The target is the lysozyme inhibitor LprI-like N-terminal domain-containing protein from Sphingobium.

Target sequence: MPVSAYAASCDAPRNGFDNVYCFAKVYMDLDRQLNENYVALMKLLNPAQKQVLRDGQRGWIAARDKQCYRSEGNSNAVNIDCALSTTRGRIQFLSDRLAECRGTGCNLSKLGRVGDS

Starting nanobody, numbered sequentially along the chain: QVQLVESGGGSVQAGGSLRLSCAASGQIAKPYPMGWFRQAPGKEREGVAALVPAFRLKYYADSVKGRFTVSLDNAKNTVYLQMNSLKPEDTALYYCAALIRVRSESGDETNGEYWGQGTQVTVSA

Here is the predicted structure of the unmutated complex.
């Protein structure tokens, strides 16, 4: 498999194209994990709680876009590190909520948060 | 099953224009990241342009910046590469690649990297 050639390209990006394309690969995996946590959490919620989480997730997407699209005076409208970091944080946020719902019970005060913690 | 089909290649004179298409088939629910690559005879494959729709991010190699434009038609699941002011050094076999999340029959989702077979672009002096 040319995985080692691809891995070398993403382990040691040679240029800006490699950075963007490798970002896309990492993001696709994080997005898959994010969706898995979201779906699993949704299965444990009643209809009112589902609405709260749905609104929170939509709010989080908007907040990430605003935070990571901030102008730096360059031609790139997206801060790649910001996008990855905030998405990893949201994966953990949803994992924490999932653990609560499976344990002592869903924490309604946190379920609708748009922040990473 | 996802299949990528490139089209729009051909021969043009220097200064001319071509528009390449990369059509994705199969059951795809979301726009996905795509990249255009090219390989000239005797040279390594190089990335030309990338599109990450989730962030409306477009990137171009320095050699094509200002001359090439990538765009997406969500309705057709098709990405285009508009190539203007073509030069002989743009002569290459052009490939598209896409990072697509697919759902198995069991409901599991996995990410895959898919490549087209390529379309030839030839620019004469």
């Amino acid at each position: 498999m040319p995985v080692s050639a691809y891995a070398a390209s993403c382990d040691a990006p040679r240029n800006g194209f490699d950075n963007v394309y490798c970002f896309a690969k990492v993001y696709m995996d994080l997005d898959r994990q994010l969706n898995e946590n979201y779906v699993a959490l949704m299965k444990l919620l009643n209809p009112a709680q589902k609405q709260v989480l749905r609104d929170g997730q939509r709010g989080w997407i908007a907040a990430r876009d605003k935070q990571c699209y901030r102008s730096e005076g360059n031609s790139n409208a997206v801060n790649i590190d910001c996008a990855l970091s905030t998405t990893r944080g949201r994966i953990q946020f949803l994992s924490d909520r999932l653990a609560e719902c499976r344990g002592t019970g869903c924490n309604l005060s946190k379920l609708g948060r748009v922040g990473d913690s | 099953q996802v299949q990528l089909v490139e089209s729009g290649g051909g021969s043009v004179q220097a200064g001319g224009s071509l528009r390449l298409s990369c059509a994705a088939s199969g059951q795809i629910a979301k726009p996905y990241p795509m990249g255009w690559f090219r390989q000239a005879p005797g040279k390594e494959r190089e990335g030309v342009a990338a599109l990450v729709p989730a962030f409306r991010l477009k990137y171009y190699a320095d050699s094509v910046k200002g001359r090439f434009t990538v765009s997406l038609d969500n309705a057709k699941n098709t990405v285009y590469l508009q190539m203007n002011s073509l030069k002989p050094e743009d002569t290459a076999l052009y490939y598209c690649a896409a990072l697509i999340r697919v759902r198995s029959e069991s409901g599991d989702e996995t990410n895959g990297e898919y490549w087209g077979q390529g379309t030839q672009v030839t620019v004469s002096a």

Every structure and every effect on binding described here comes from computation, not from experiment.

The first mutant combines G35K, F55L and L99F. In the starting design, our initial reference, Gly35 grazes target Tyr21, and Leu99 rests on target Tyr21, Ala24 and Lys25. Phe55, in CDR2, nestles among target Phe23, Tyr27, Arg64, Tyr69, Val78 and Ala83. There is reason to expect that these swaps make binding much weaker. Leu55 keeps only Tyr27 and a backbone hydrogen bond to Tyr69, while Lys35 presses on Tyr21 and Phe99 reaches target Met28. The whole binder shifts, and its framework loses contacts. Crowding near Tyr21 and thinner packing at position 55 could both contribute.

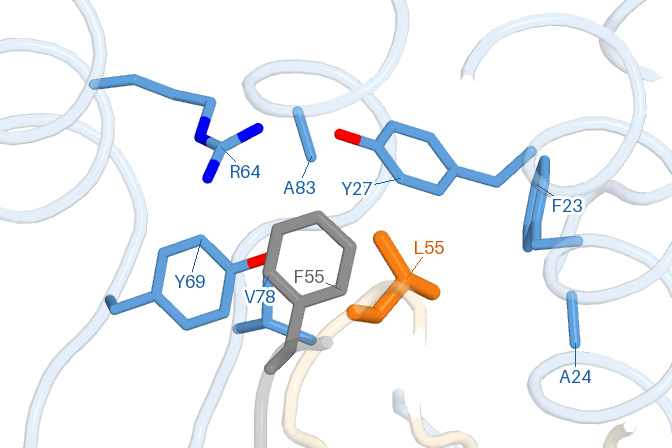
F55L near target Phe23, Tyr27 and Tyr69, with the old side chain gray, the new one orange and target residues blue. Each close-up shows one of several predicted models, with close polar atoms joined by dashes; only those that persist from model to model count as bonds in the text.

Next come K30E and L57F. Lys30, in CDR1, lies at the edge of target Asp31, and Leu57, in CDR2, touches target Val20 and Phe23. What this mutant is predicted to do to binding, relative to the reference, is reduce it. Glu30 puts a negative charge beside Asp31, and Phe57 trades Phe23 for target Val78. Either charge repulsion or a poorly fitting ring could be responsible.

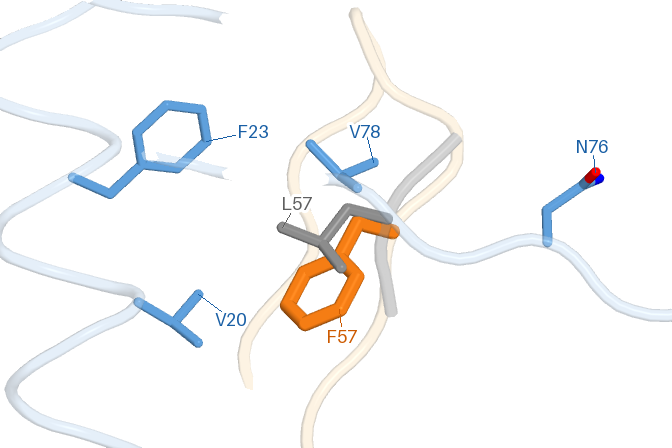
L57F beside target Val20, Phe23 and Val78.

V52T and E113D are tried together. Val52 brushes target Val20, Phe23 and Ala24, while Glu113, in CDR3, hydrogen-bonds to target Tyr21 and forms a salt bridge with target Lys25. The computed call is much worse. No reliable binding arrangement emerges, so there are no new contacts to read. Aspartate keeps the charge but may be too short to reach, and threonine brings a hydroxyl to a nonpolar patch.

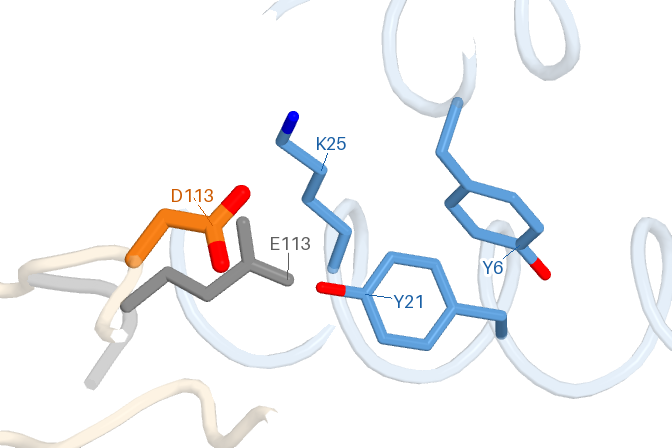
E113D with target Tyr21 and Lys25.

Another mutant carries R56S, Y59F and L99M. Arg56 skims target Tyr69, Tyr59 covers target Gly16, Phe17 and Val20, and Leu99 sits on target Tyr21, Ala24 and Lys25. These swaps are expected to weaken the complex. Ser56 makes no lasting contact, Phe59 loses Gly16, and Met99 leaves Tyr21 and Ala24 for target Met28. Several small losses may be adding up.

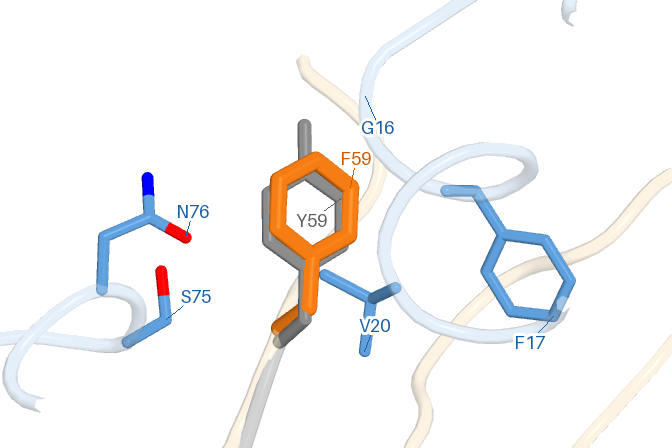
Y59F near target Gly16, Phe17 and Val20.

A97V, I100S and E113I all fall in CDR3. Ala97 and Ile100 lightly touch target Tyr21 and Met28, respectively, and Glu113 holds target Tyr21 and Lys25. With these swaps, predicted binding drops sharply. The complex cannot be modelled with confidence. Isoleucine can make neither of glutamate's polar interactions, though the other swaps may matter too.

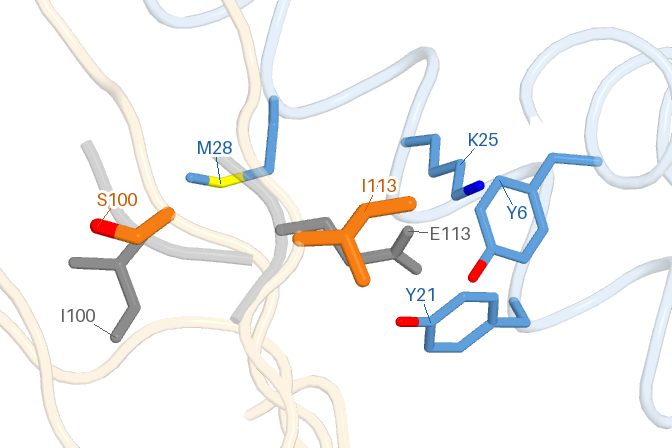
E113I and I100S, overlaid on the reference's pose, with target Tyr21, Lys25 and Met28.

In CDR2, A54P, L57D and Y59L come together. Ala54 touches target Tyr27, Leu57 meets target Val20 and Phe23, and Tyr59 lies over target Gly16, Phe17 and Val20. We have reason to expect much weaker binding. Pro54 adds Phe23 and Leu59 keeps the same partners, but Asp57 abandons its hydrophobic neighbours to hydrogen-bond with target Tyr69. Binder Phe55 also loses Tyr27. A charge at a greasy site is a plausible cause, as is proline constraining the loop.

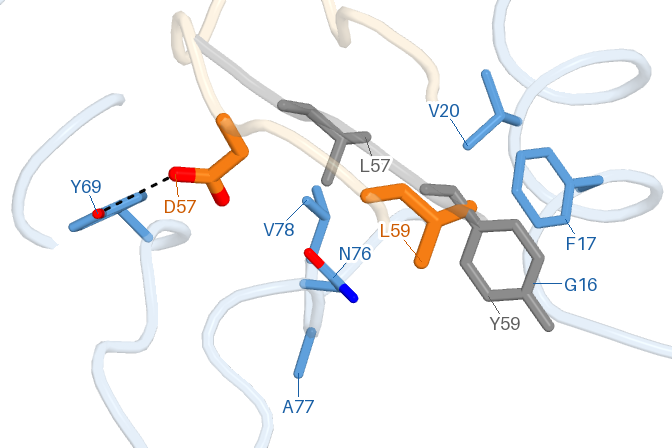
Y59L and L57D with target Phe17, Val20 and Tyr69.

Now E113I stands alone, replacing the glutamate that bonds to target Tyr21 and Lys25. Its predicted effect is to reduce binding greatly. Again no dependable pose appears, so this swap is damaging even without its earlier companions. Glu113 probably helps anchor CDR3 to the target.

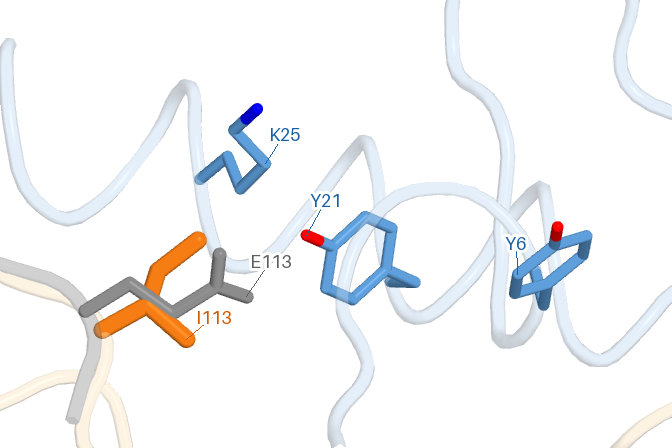
E113I beside target Tyr21 and Lys25.

A50I changes a CDR2 residue whose methyl group touches only target Phe17. Here the computed call is better. Ile50 reaches target Val20 and Tyr21 as well, and framework Phe37 picks up target Tyr6. The larger hydrophobic side chain likely fills space that alanine leaves empty. This mutant becomes the reference.

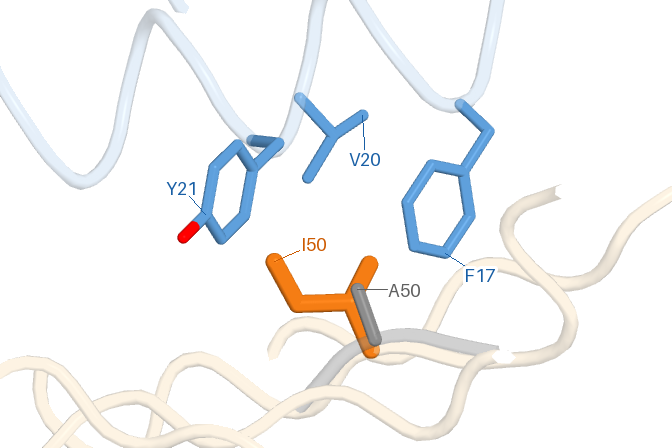
A50I against target Phe17, Val20 and Tyr21.

F55L is then tested by itself. In this reference, Phe55 contacts target Phe23, Tyr27, Arg64, Val78 and Ala83. Note that the swap is expected to weaken the complex. Leu55 retains Phe23 and Tyr27 and meets target Tyr69, but gives up the rest, and binder Arg101 loses its salt bridge to target Asp31. Leucine appears too small to span this pocket.

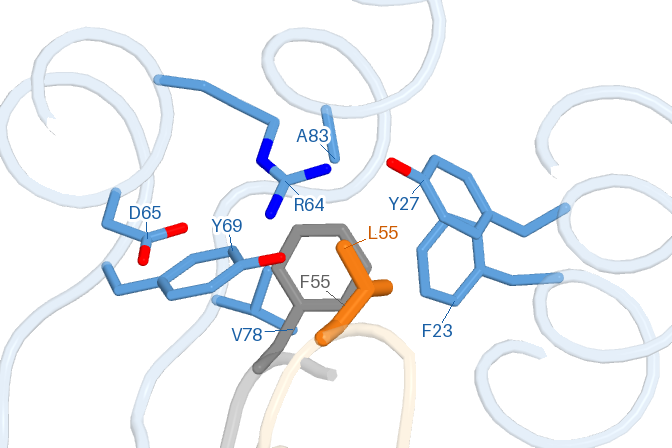
F55L among target Phe23, Tyr27, Arg64, Val78 and Ala83.

P33Y is paired with A54V. Pro33, in CDR1, rests against target Ala24 and Met28, and Ala54 against target Tyr27. Given these swaps, modelled binding rises. Tyr33 keeps Ala24 and exchanges Met28 for target Tyr21, while Val54 stays on Tyr27. Neighbouring binder Tyr32 now meets Tyr27 and hydrogen-bonds to target Asp31. A better-seated CDR1 may outweigh some lost CDR3 contacts, although neither swap can be credited separately. Both enter the reference.

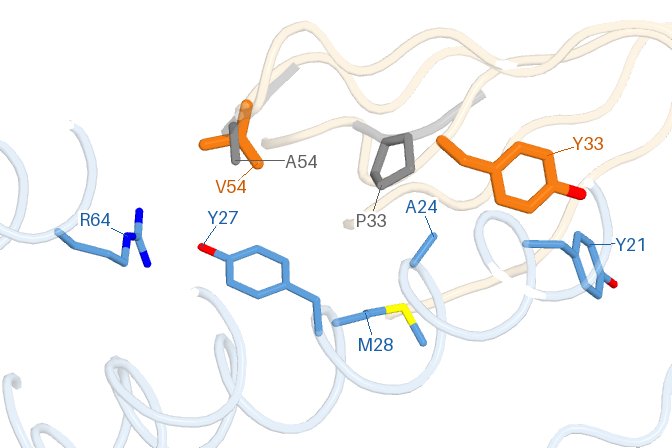
P33Y and A54V with target Tyr21, Ala24, Tyr27 and Met28.

The next mutant has P31I, D108P and N111D. Binder Pro31 and Asp108 have no stable target partners, and Asn111, in CDR3, leans on target Met28. There is reason to expect stronger binding. Asp111 keeps Met28 and adds a salt bridge to target Arg32, which binder Arg101 now also touches. The new negative charge may ease the closeness of those arginines. Ile31 and Pro108 remain off the target but could influence loop shape. All three swaps are carried forward.

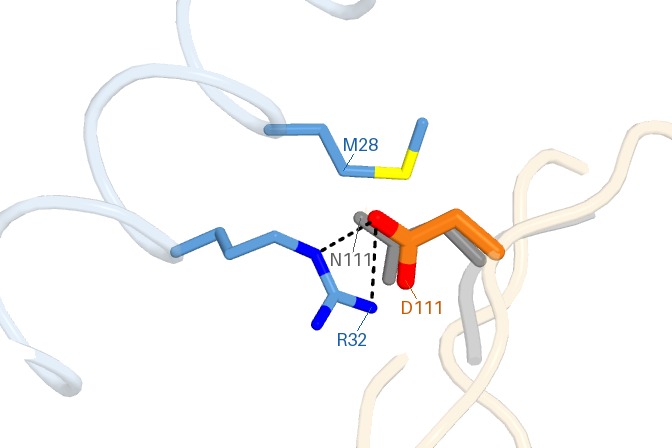
N111D near target Met28 and Arg32.

L99R replaces a CDR3 leucine that now contacts target Ala24, Lys25 and Met28. What it does to predicted binding is essentially nothing. Arg99 still lies along Lys25 and Met28, though binder Glu113 loses its salt bridge to Lys25. Arginine's aliphatic stem may stand in for leucine, and that salt bridge alone seems not to explain Glu113's importance. The reference keeps Leu99.

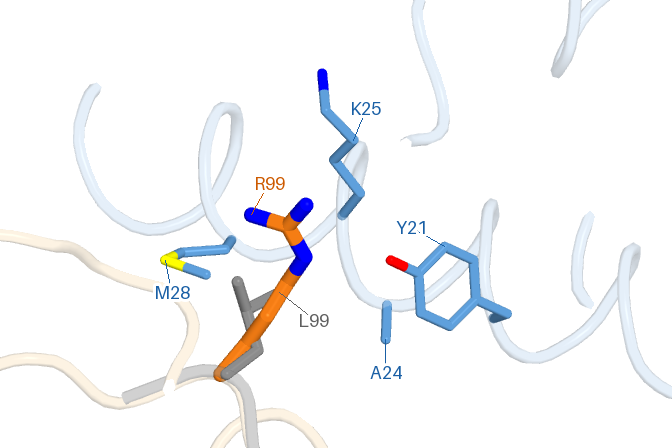
L99R beside target Ala24, Lys25 and Met28.

Y59R swaps out the ring covering target Gly16, Phe17 and Val20. The predicted verdict is worse. Arg59 holds only Val20, and binder Phe37 and Arg45 lose target Tyr6. A flexible, charged side chain is probably a poor cover for this nonpolar surface.

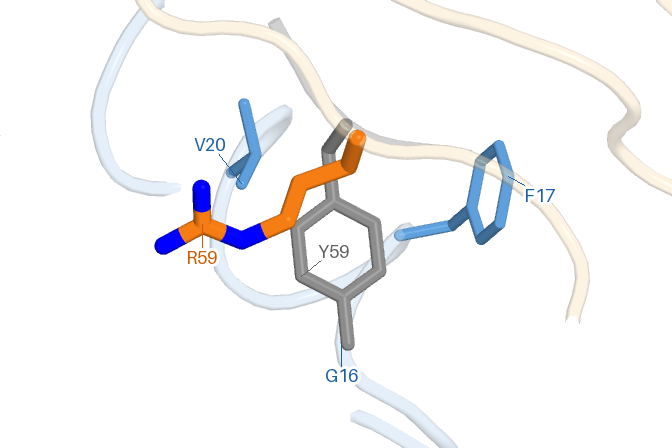
Y59R with target Gly16, Phe17 and Val20.

I50A and D111N restore starting residues, alongside R56G. Ile50 touches target Phe17, Val20 and Tyr21, Arg56 now hydrogen-bonds to target Tyr69, and Asp111 pairs with target Arg32. This combination is expected to weaken the complex. Ala50 reaches only Phe17, Gly56 lets go of the target, and Asn111 lacks the salt bridge. The result fits the earlier gains without showing which loss matters most.

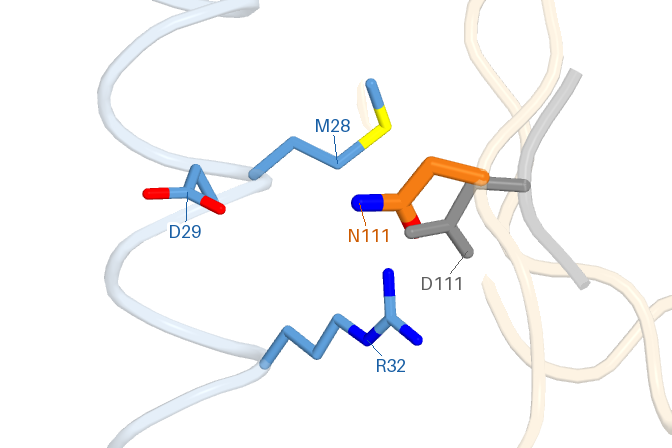
D111N near target Met28 and Arg32.

I50L, V52A and F55Y all alter CDR2. Ile50 sits on target Phe17, Val20 and Tyr21, Val52 grazes target Val20, Phe23 and Ala24, and Phe55 fills its pocket beside target Tyr27. Predicted binding drops with these swaps. Leu50 keeps the same partners, while Ala52 brushes only Val20. Tyr55 hydrogen-bonds to target Arg64 and meets target Asp65, but leaves Tyr27. The new bond may not repay the lost packing.

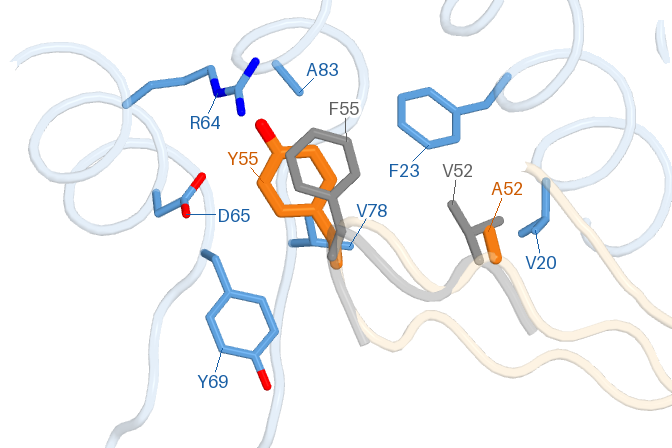
F55Y and V52A with target Val20, Phe23, Arg64 and Asp65.

Y32T, I50G and E109Y span all three CDRs. Binder Tyr32 contacts target Tyr27, Met28 and Asp31, Ile50 lies on the patch around target Phe17, and Glu109 makes a backbone hydrogen bond with target Arg32. We can expect weaker binding from this mutant. Thr32 touches target Ala24 and Met28 but loses the Asp31 hydrogen bond, Gly50 scarcely reaches Phe17, and Tyr109 merely skims target Asn35. Each swap gives something up, so the cost is probably shared.

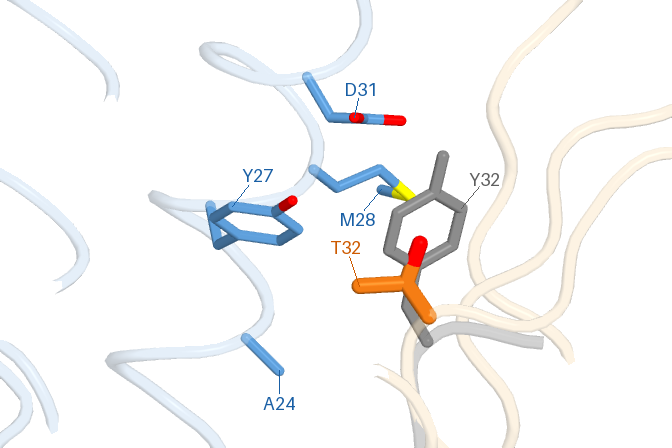
Y32T with target Ala24, Tyr27, Met28 and Asp31.

The best design carries P31I, P33Y, A50I, A54V, D108P and N111D. Its interface is modelled with confidence, and it is predicted to bind far better than the start.

Its sequence is: QVQLVESGGGSVQAGGSLRLSCAASGQIAKIYYMGWFRQAPGKEREGVAILVPVFRLKYYADSVKGRFTVSLDNAKNTVYLQMNSLKPEDTALYYCAALIRVRSESGPETDGEYWGQGTQVTVSA

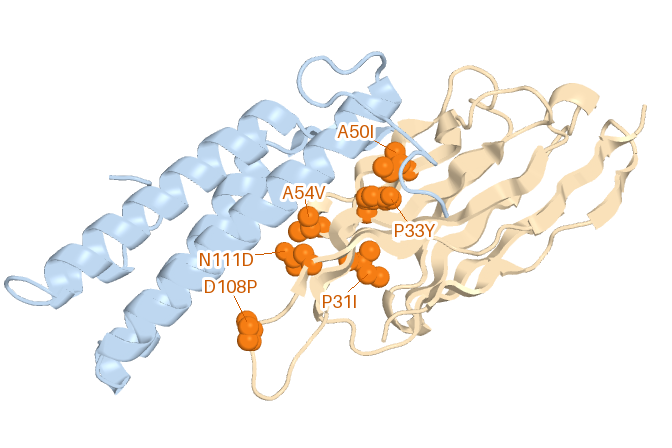
The whole final complex, with the target pale blue, the binder pale orange and side chains that differ from the start as orange spheres.

For this target, the predictions favor broad hydrophobic coverage supported by well-placed polar groups. The target's helical patch of Phe17, Val20 and Tyr21 suits a bulky aliphatic residue at binder position 50 and an aromatic one at 59. The pocket lined by target Phe23, Tyr27, Arg64, Val78 and Ala83 prefers phenylalanine at binder position 55. Binder Glu113, facing target Tyr21 and Lys25, appears especially important, while position 99 tolerates either leucine or arginine.

Evidence from combined swaps is less certain, but supports binder Tyr32 by target Asp31, Tyr33 by target Tyr21, Val54 on target Tyr27, Leu57 on target Val20 and Phe23, and Asp111 opposite target Arg32. The predictions argue against shrinking binder positions 50 or 55, putting arginine at 59, or making 113 hydrophobic. More tentatively, they discourage a shorter acid at 113, lysine at 35, and negative charges at 30 or 57.